Designing a minibinder for a DUF4430 domain-containing protein

The target is a DUF4430 domain-containing protein from Nibribacter.

Target sequence: MAQASQPEKELTVTLNGKPINFEEKYSIDQLRGKLDFTIKDANLVKVTIYLIRGALPFNIYTINGPDDYKDFQFAEWLKGNKGKAKEGKGFQHAKRGDRVLFEYVWDGGASAVNLHLK

Starting binder: ELSKSLANYLLSALVFADDDGMVFMFFINKDGKIPDWVPMSIEAAKALYDAYKKGDIKSMKNILKARPIFTEEEIKKIGKFIEEFLRENGLIKQ

A model of the two together, with the target as the first chain:
């Protein structure tokens, strides 16, 4: 019979193979390269990335599987170079003090972690 | 704008939808202070509902682990809101 809670699951985010330390702040230039996402002993279902200023999310990127992130240029997305948003020209770019929320879903639950920008 | 959520201190809005899916956002009024919101994909919202249905507060806390930090009473209100929202939108059965 299944128990009430699943074990805690932690997302590992690597940048060019090197783990991001979520206790530290990063400049956009430090975030150049390719992201990869893994979760120990579980199947990662979805990652949703929110760019947030104060209390307001102003950009979102969705990763539904490995094919969505193998060519994803995270730092360029933060600078507004990767958007499909040709509509408003009000495209938002990241600034010092913003945070990036990584929401992740696996086959047993969901959680989230913040990356703070400097 | 804001969703047609229940008037029990939690507000939600469906703000961003594109070809990749929907994202739900919840505005939460904590003790009359400036509301915070919690962005959440539909998959995460369903995971939250599943935990709420089981009474699994620990899993609900994990799913809501971003900012702000919620009390247990607030978590239960969020769970009730998620259930009602998903039911009203046909994302779970009656």

Nothing here was measured in an experiment: all structures and binding effects are computed predictions.

Would A66R strengthen how the binder grips the target? Prediction: No, it greatly weakens the grip. The binder's loop residue Ala66 rests against target Leu101, whereas the arginine candidate has no reliable bound arrangement. A long, charged side chain may fit poorly where a methyl group meets a nonpolar surface. The starting design remains the incumbent, the best so far and the basis for the next candidate.

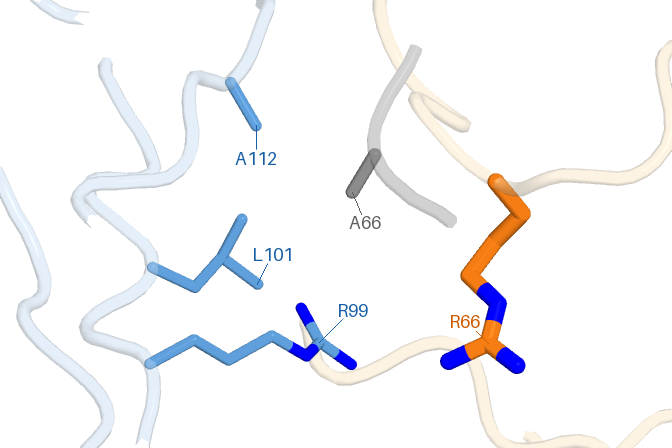
A66R laid onto the earlier pose, with the old side chain gray, the new one orange, and target Arg99, Leu101 and Ala112 blue. Each close-up shows one of several predicted models, with close polar atoms joined by dashes; the text counts only contacts that most of the models share.

Does P39K compromise recognition of the target? Prediction: Yes, severely. Pro39, in the binder's third strand, lies against target Tyr50, and with lysine the binder cannot be placed with confidence. Proline's compact ring often pairs well with an aromatic face, a fit that flexible, charged lysine probably cannot reproduce.

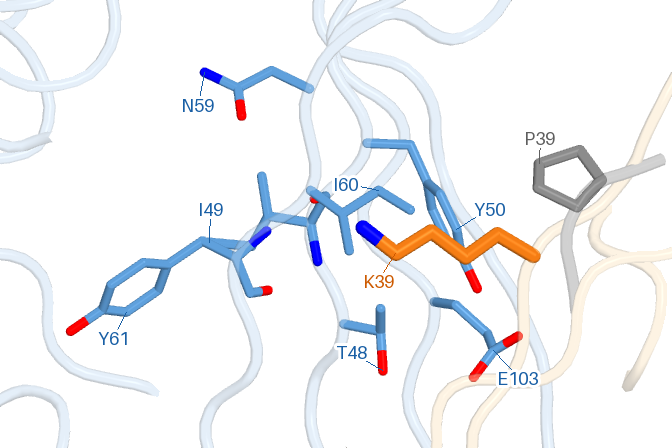
P39K laid onto the earlier pose, near target Thr48, Tyr50 and Ile60.

Can the E43V candidate out-bind the incumbent? Prediction: No, it falls far short. Glu43, in the binder's second helix, forms a salt bridge with target Lys46 and touches target Val105. Valine leaves the binding mode uncertain. It cannot pair with a positive charge and is less suited to a helix, and either could contribute.

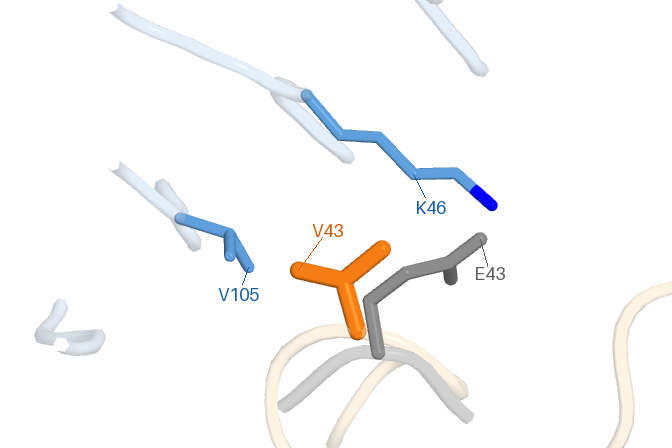
E43V laid onto the earlier pose, beside target Lys46 and Val105.

Does A44F leave binding unchanged? Prediction: No, binding goes down. Ala44, also in the binder's second helix, sits against target Glu103. No dependable complex emerges with phenylalanine, which suggests that the helix lies too close to the target here to admit a ring.

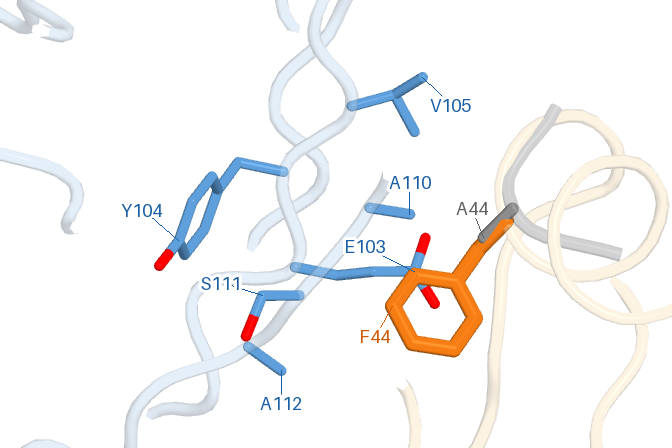
A44F with target Glu103, Val105 and Ala110 nearby.

Would S41G tighten the binder's hold? Prediction: No, it loosens the hold sharply. The binder's loop residue Ser41 makes backbone hydrogen bonds to target Tyr50 and Glu103, and its side chain also bonds to that glutamate. The glycine candidate has no convincing placement. Losing the hydroxyl and making the loop more flexible could both disturb this network.

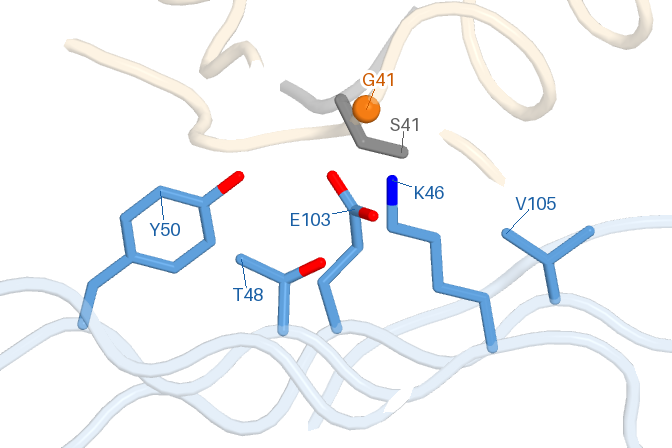
S41G laid onto the earlier pose, near target Thr48, Tyr50 and Glu103.

Does D56F compromise recognition? Prediction: Yes, recognition suffers badly. Asp56, in a binder loop, only grazes target Ala4, yet phenylalanine leaves the bound arrangement in doubt. So faint a contact does not explain the loss; the aspartate may matter to the binder's own shape.

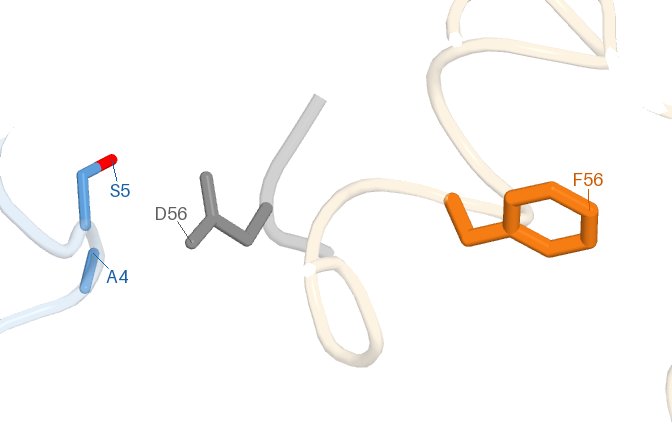
D56F laid onto the earlier pose, beside target Ala4 and Ser5.

Can F27L/I69P out-bind the incumbent? Prediction: Yes, it can. Binder position 27 is in the second strand and position 69 is in a loop, and neither keeps a consistent contact with the target before or after. The benefit may come through internal packing or a stiffer loop, but it cannot be assigned to either change alone. Both are carried forward in the new incumbent.

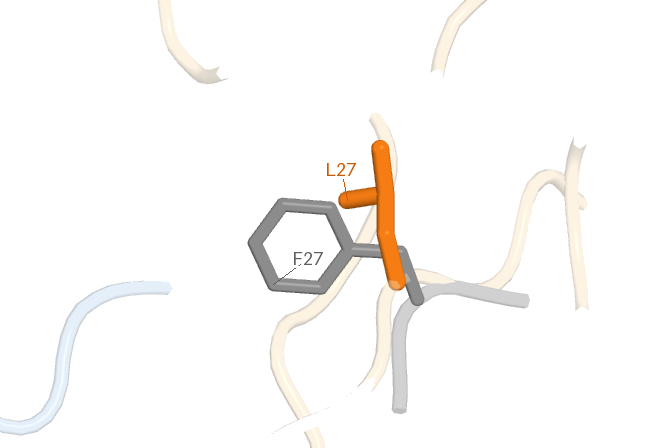
F27L, with no target residue close enough to be drawn.

Does S41A leave binding unchanged? Prediction: No, binding drops steeply. Binder Ser41 hydrogen-bonds to target Tyr50 and Glu103, while the alanine candidate finds no reliable pose. Alanine removes the hydroxyl without adding glycine's flexibility, so the two results together point to the hydroxyl as the likely requirement.

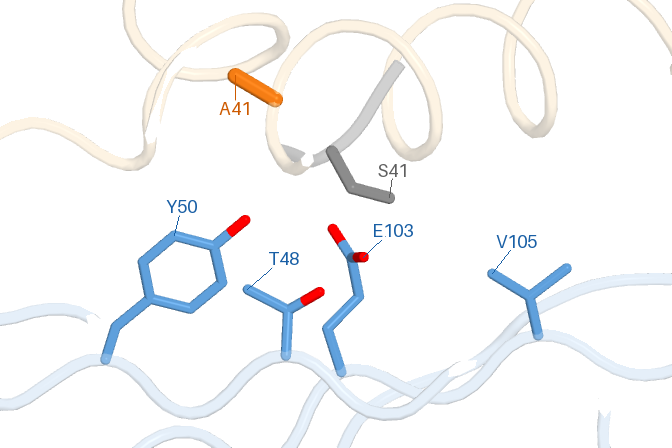
S41A laid onto the earlier pose, near target Tyr50, Glu103 and Val105.

Would D36N/A66K strengthen the grip? Prediction: No, it weakens the grip. Position 36, in the binder's third strand, just brushes target Ala55 with either side chain. In the incumbent, binder Ala66 now nestles against target Ala112 and Val113 and makes backbone hydrogen bonds to target Arg99 and Asn114. Lysine keeps only a glancing contact with that arginine. Its length and like charge are plausible causes, though the two changes are not separated.

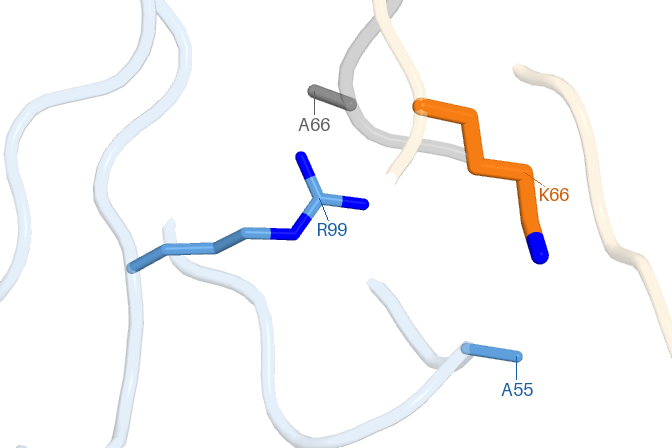
A66K, with the old binder laid onto the new pose and target Ala55 and Arg99 drawn.

Does A47V compromise recognition of the target? Prediction: No, recognition improves. Ala47, in the binder's second helix, hardly reaches target Gly109 and Ala110, whereas valine packs against both. These small target residues seem to leave room for a little more nonpolar bulk. Although binder Glu43 loses its contact with target Val105, A47V joins the incumbent.

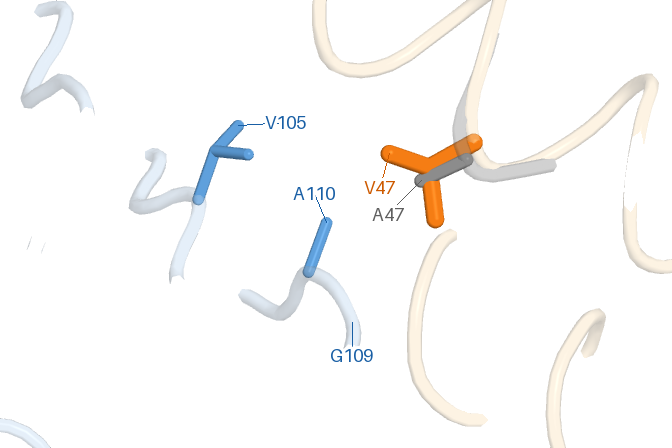
A47V beside target Val105, Gly109 and Ala110.

Can the M40N/S41M candidate out-bind the incumbent? Prediction: No, it falls far behind. Met40, in the binder's third strand, makes a backbone hydrogen bond to target Tyr50, next to the bonds from binder Ser41 to target Tyr50 and Glu103. The candidate docks differently and loses these. Its Asn40 bonds to the backbone of target Pro57 and Phe58 and touches target Pro57 and Ile60, while its Met41 leans on the same proline. The new contacts apparently do not replace the polar network, although neither change is tested alone.

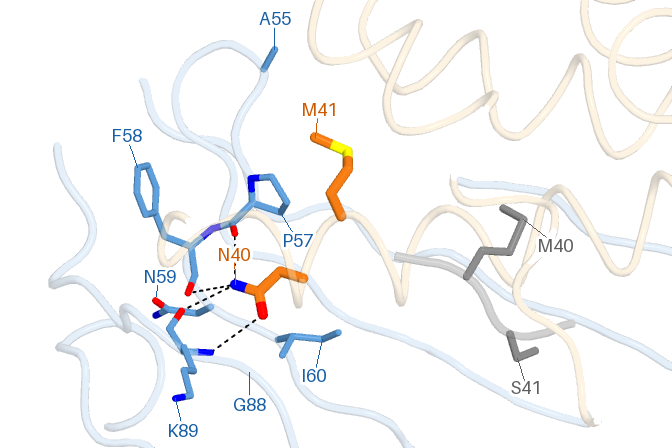
M40N/S41M, with the old binder laid onto the new pose near target Pro57, Phe58 and Ile60.

Does M25V leave binding as it is? Prediction: No, binding goes down. Met25 reaches from the binder's second strand to target Pro57, while the shorter valine only skims target Tyr50 and Pro57. The pose shifts, separating binder Pro39 from target Pro57 and binder Ala66 from target Ala112, and breaking the bond from binder Met40 to target Tyr50. Methionine's reach probably helps seat the whole binder.

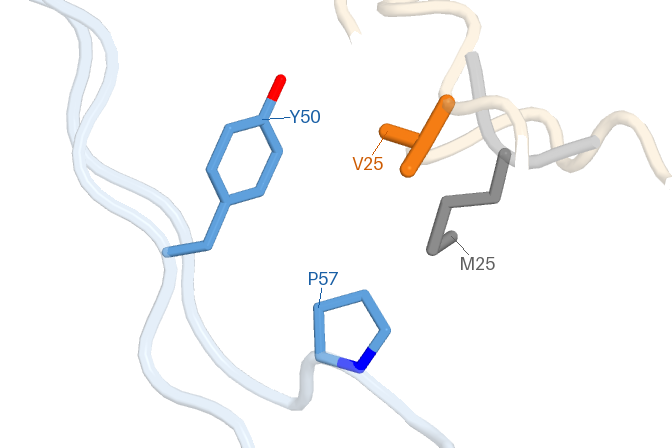
M25V beside target Tyr50 and Pro57.

Would R67I strengthen the binder's hold? Prediction: No, it weakens the hold greatly. The binder's loop residue Arg67 forms a salt bridge with target Glu103, and isoleucine makes no lasting contact. Binder Trp37 gains a contact with target Leu56, but binder Lys65 and Ala66 lose their packing against target Glu8 and Val113, respectively. The charge pair appears to anchor this loop.

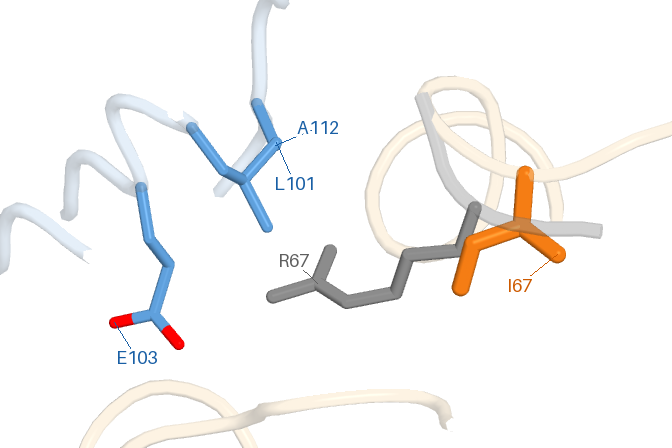
R67I near target Leu101, Glu103 and Ala112.

Does I63V compromise recognition? Prediction: No, recognition improves. Position 63, in the binder's third helix, rests on target Ala110 with either side chain, and binder Glu43 regains its contact with target Val105. Binder Val47 also meets target Ala110, so trimming one carbon may let the two helices settle more comfortably there. I63V is carried forward.

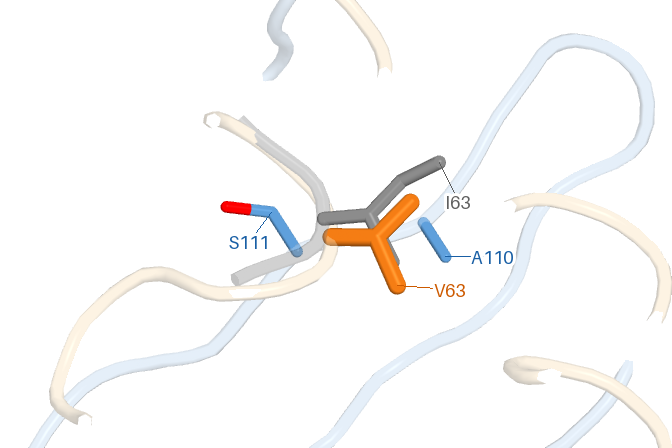
I63V beside target Ala110 and Ser111.

Can E1Q out-bind the incumbent? Prediction: No, it roughly ties. The binder's first residue has no persistent contact with the target as glutamate or glutamine, so its charge seems to matter little. The incumbent keeps Glu1.

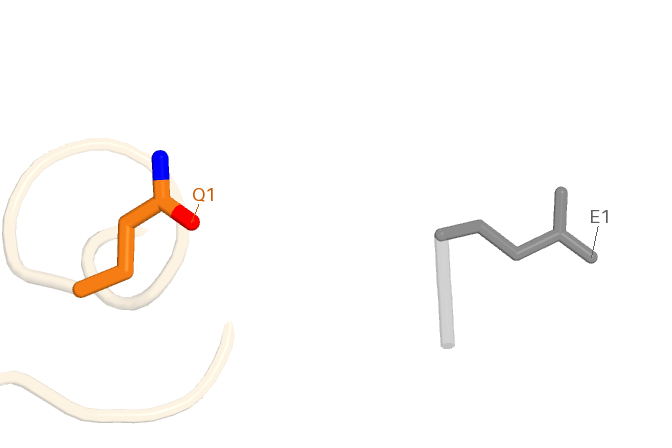
E1Q, with the old binder laid onto the new pose and no target residue near enough to draw.

Does D19K leave binding unchanged? Prediction: Yes, essentially unchanged. Asp19, in a binder loop, forms a salt bridge with target Lys82. Lysine gives up that contact, while neighbouring binder Asp20 gains packing against target Thr62. The gain may offset the loss, or the bridge may contribute little, as is common for charge pairs exposed to water. The change is not kept.

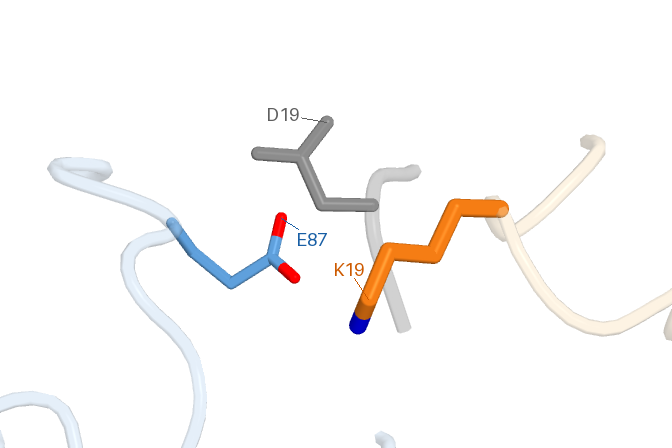
D19K, with the old binder laid onto the new pose and target Glu87 drawn.

Would D36A/N62R strengthen how the binder grips the target? Prediction: No, it weakens the grip. Binder position 36 loses its faint contact with target Ala55. In the binder's third helix, Arg62 retains asparagine's packing against target Glu8 and backbone hydrogen bond to target Ser111, and adds a bond to the backbone of target Gln6. Elsewhere, binder Met22 moves against target Thr48, Tyr50 and Ile60, while binder Phe16 leaves target Ile60 and binder Val23 leaves target Tyr50 and Ile60. This repacking may cost more than the new bond provides, but which change causes it is unclear.

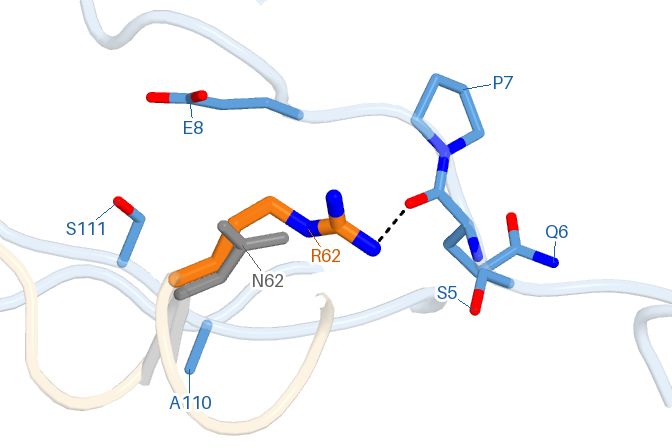
N62R near target Gln6, Glu8 and Ser111.

Does N62F compromise recognition of the target? Prediction: No, recognition is about the same. Like asparagine, binder Phe62 touches target Glu8 and makes a backbone hydrogen bond to target Ser111, and it adds packing against target Lys9, Trp106 and Ser111. Meanwhile, binder Lys65 leaves target Glu8 for a salt bridge with target Glu10. Gains and losses may cancel, and the incumbent keeps Asn62.

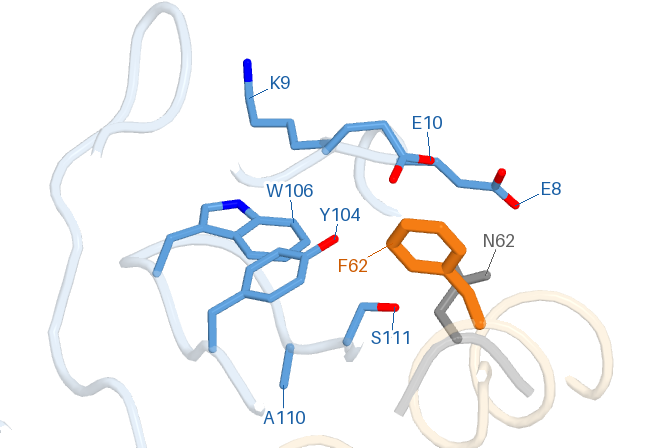
N62F among target Glu8, Lys9, Trp106 and Ser111.

Can the A44I candidate out-bind the incumbent? Prediction: No, it falls far short. Binder Ala44 fits against target Glu103, and with isoleucine there is no trustworthy bound arrangement. A branched side chain and an aromatic one have now both fared worse here, suggesting that space beside this glutamate is tight.

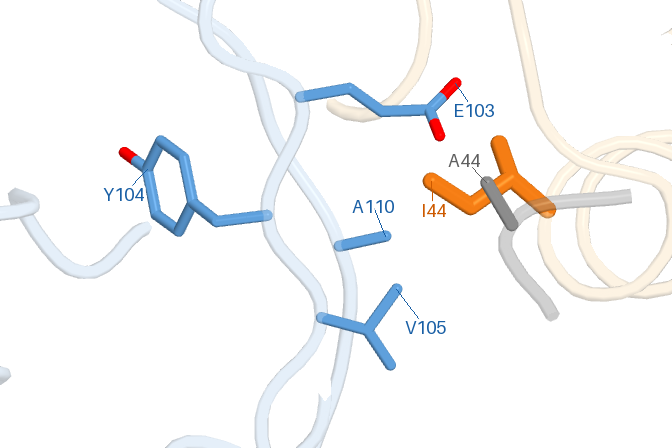
A44I near target Glu103, Tyr104, Val105 and Ala110.

The best design overall carries F27L/A47V/I63V/I69P. It is predicted to bind far better than the starting design, and its interface is modelled with confidence.

Final binder: ELSKSLANYLLSALVFADDDGMVFMFLINKDGKIPDWVPMSIEAAKVLYDAYKKGDIKSMKNVLKARPPFTEEEIKKIGKFIEEFLRENGLIKQ

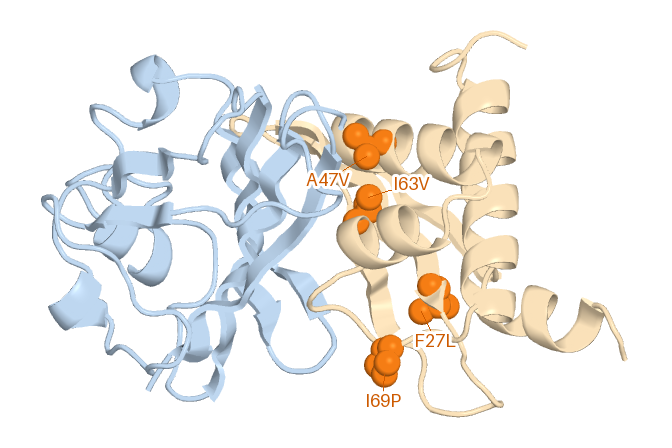
The final complex, with the target pale blue, the binder pale orange and the side chains that differ from the start shown as orange spheres.

The predictions favor a binder that surrounds target Glu103 with a serine hydroxyl at position 41, a positive arginine at 67 and a small alanine at 44, while binder Glu43 pairs with target Lys46. On the target's nonpolar patch of Tyr50, Pro57 and Ile60, they favor the binder's compact Pro39 and long Met25, accompanied by its Phe16, Val23 and Trp37 and the backbone bond from its Met40. Around target Ala110, modest nonpolar bulk does best, with valine preferred to alanine at binder position 47 and to isoleucine at 63. Away from close contact, they favor keeping binder Asp56 and taking Leu27 and Pro69 together.

The changes to avoid, by these predictions, are adding bulk at binder position 44, placing long positive side chains at 39 or 66, shortening 25, removing the hydroxyl at 41, and replacing the charges at 43 or 67 with nonpolar groups. The salt bridge at 19 appears dispensable, and extra contacts at 62 bring no clear gain in computed binding.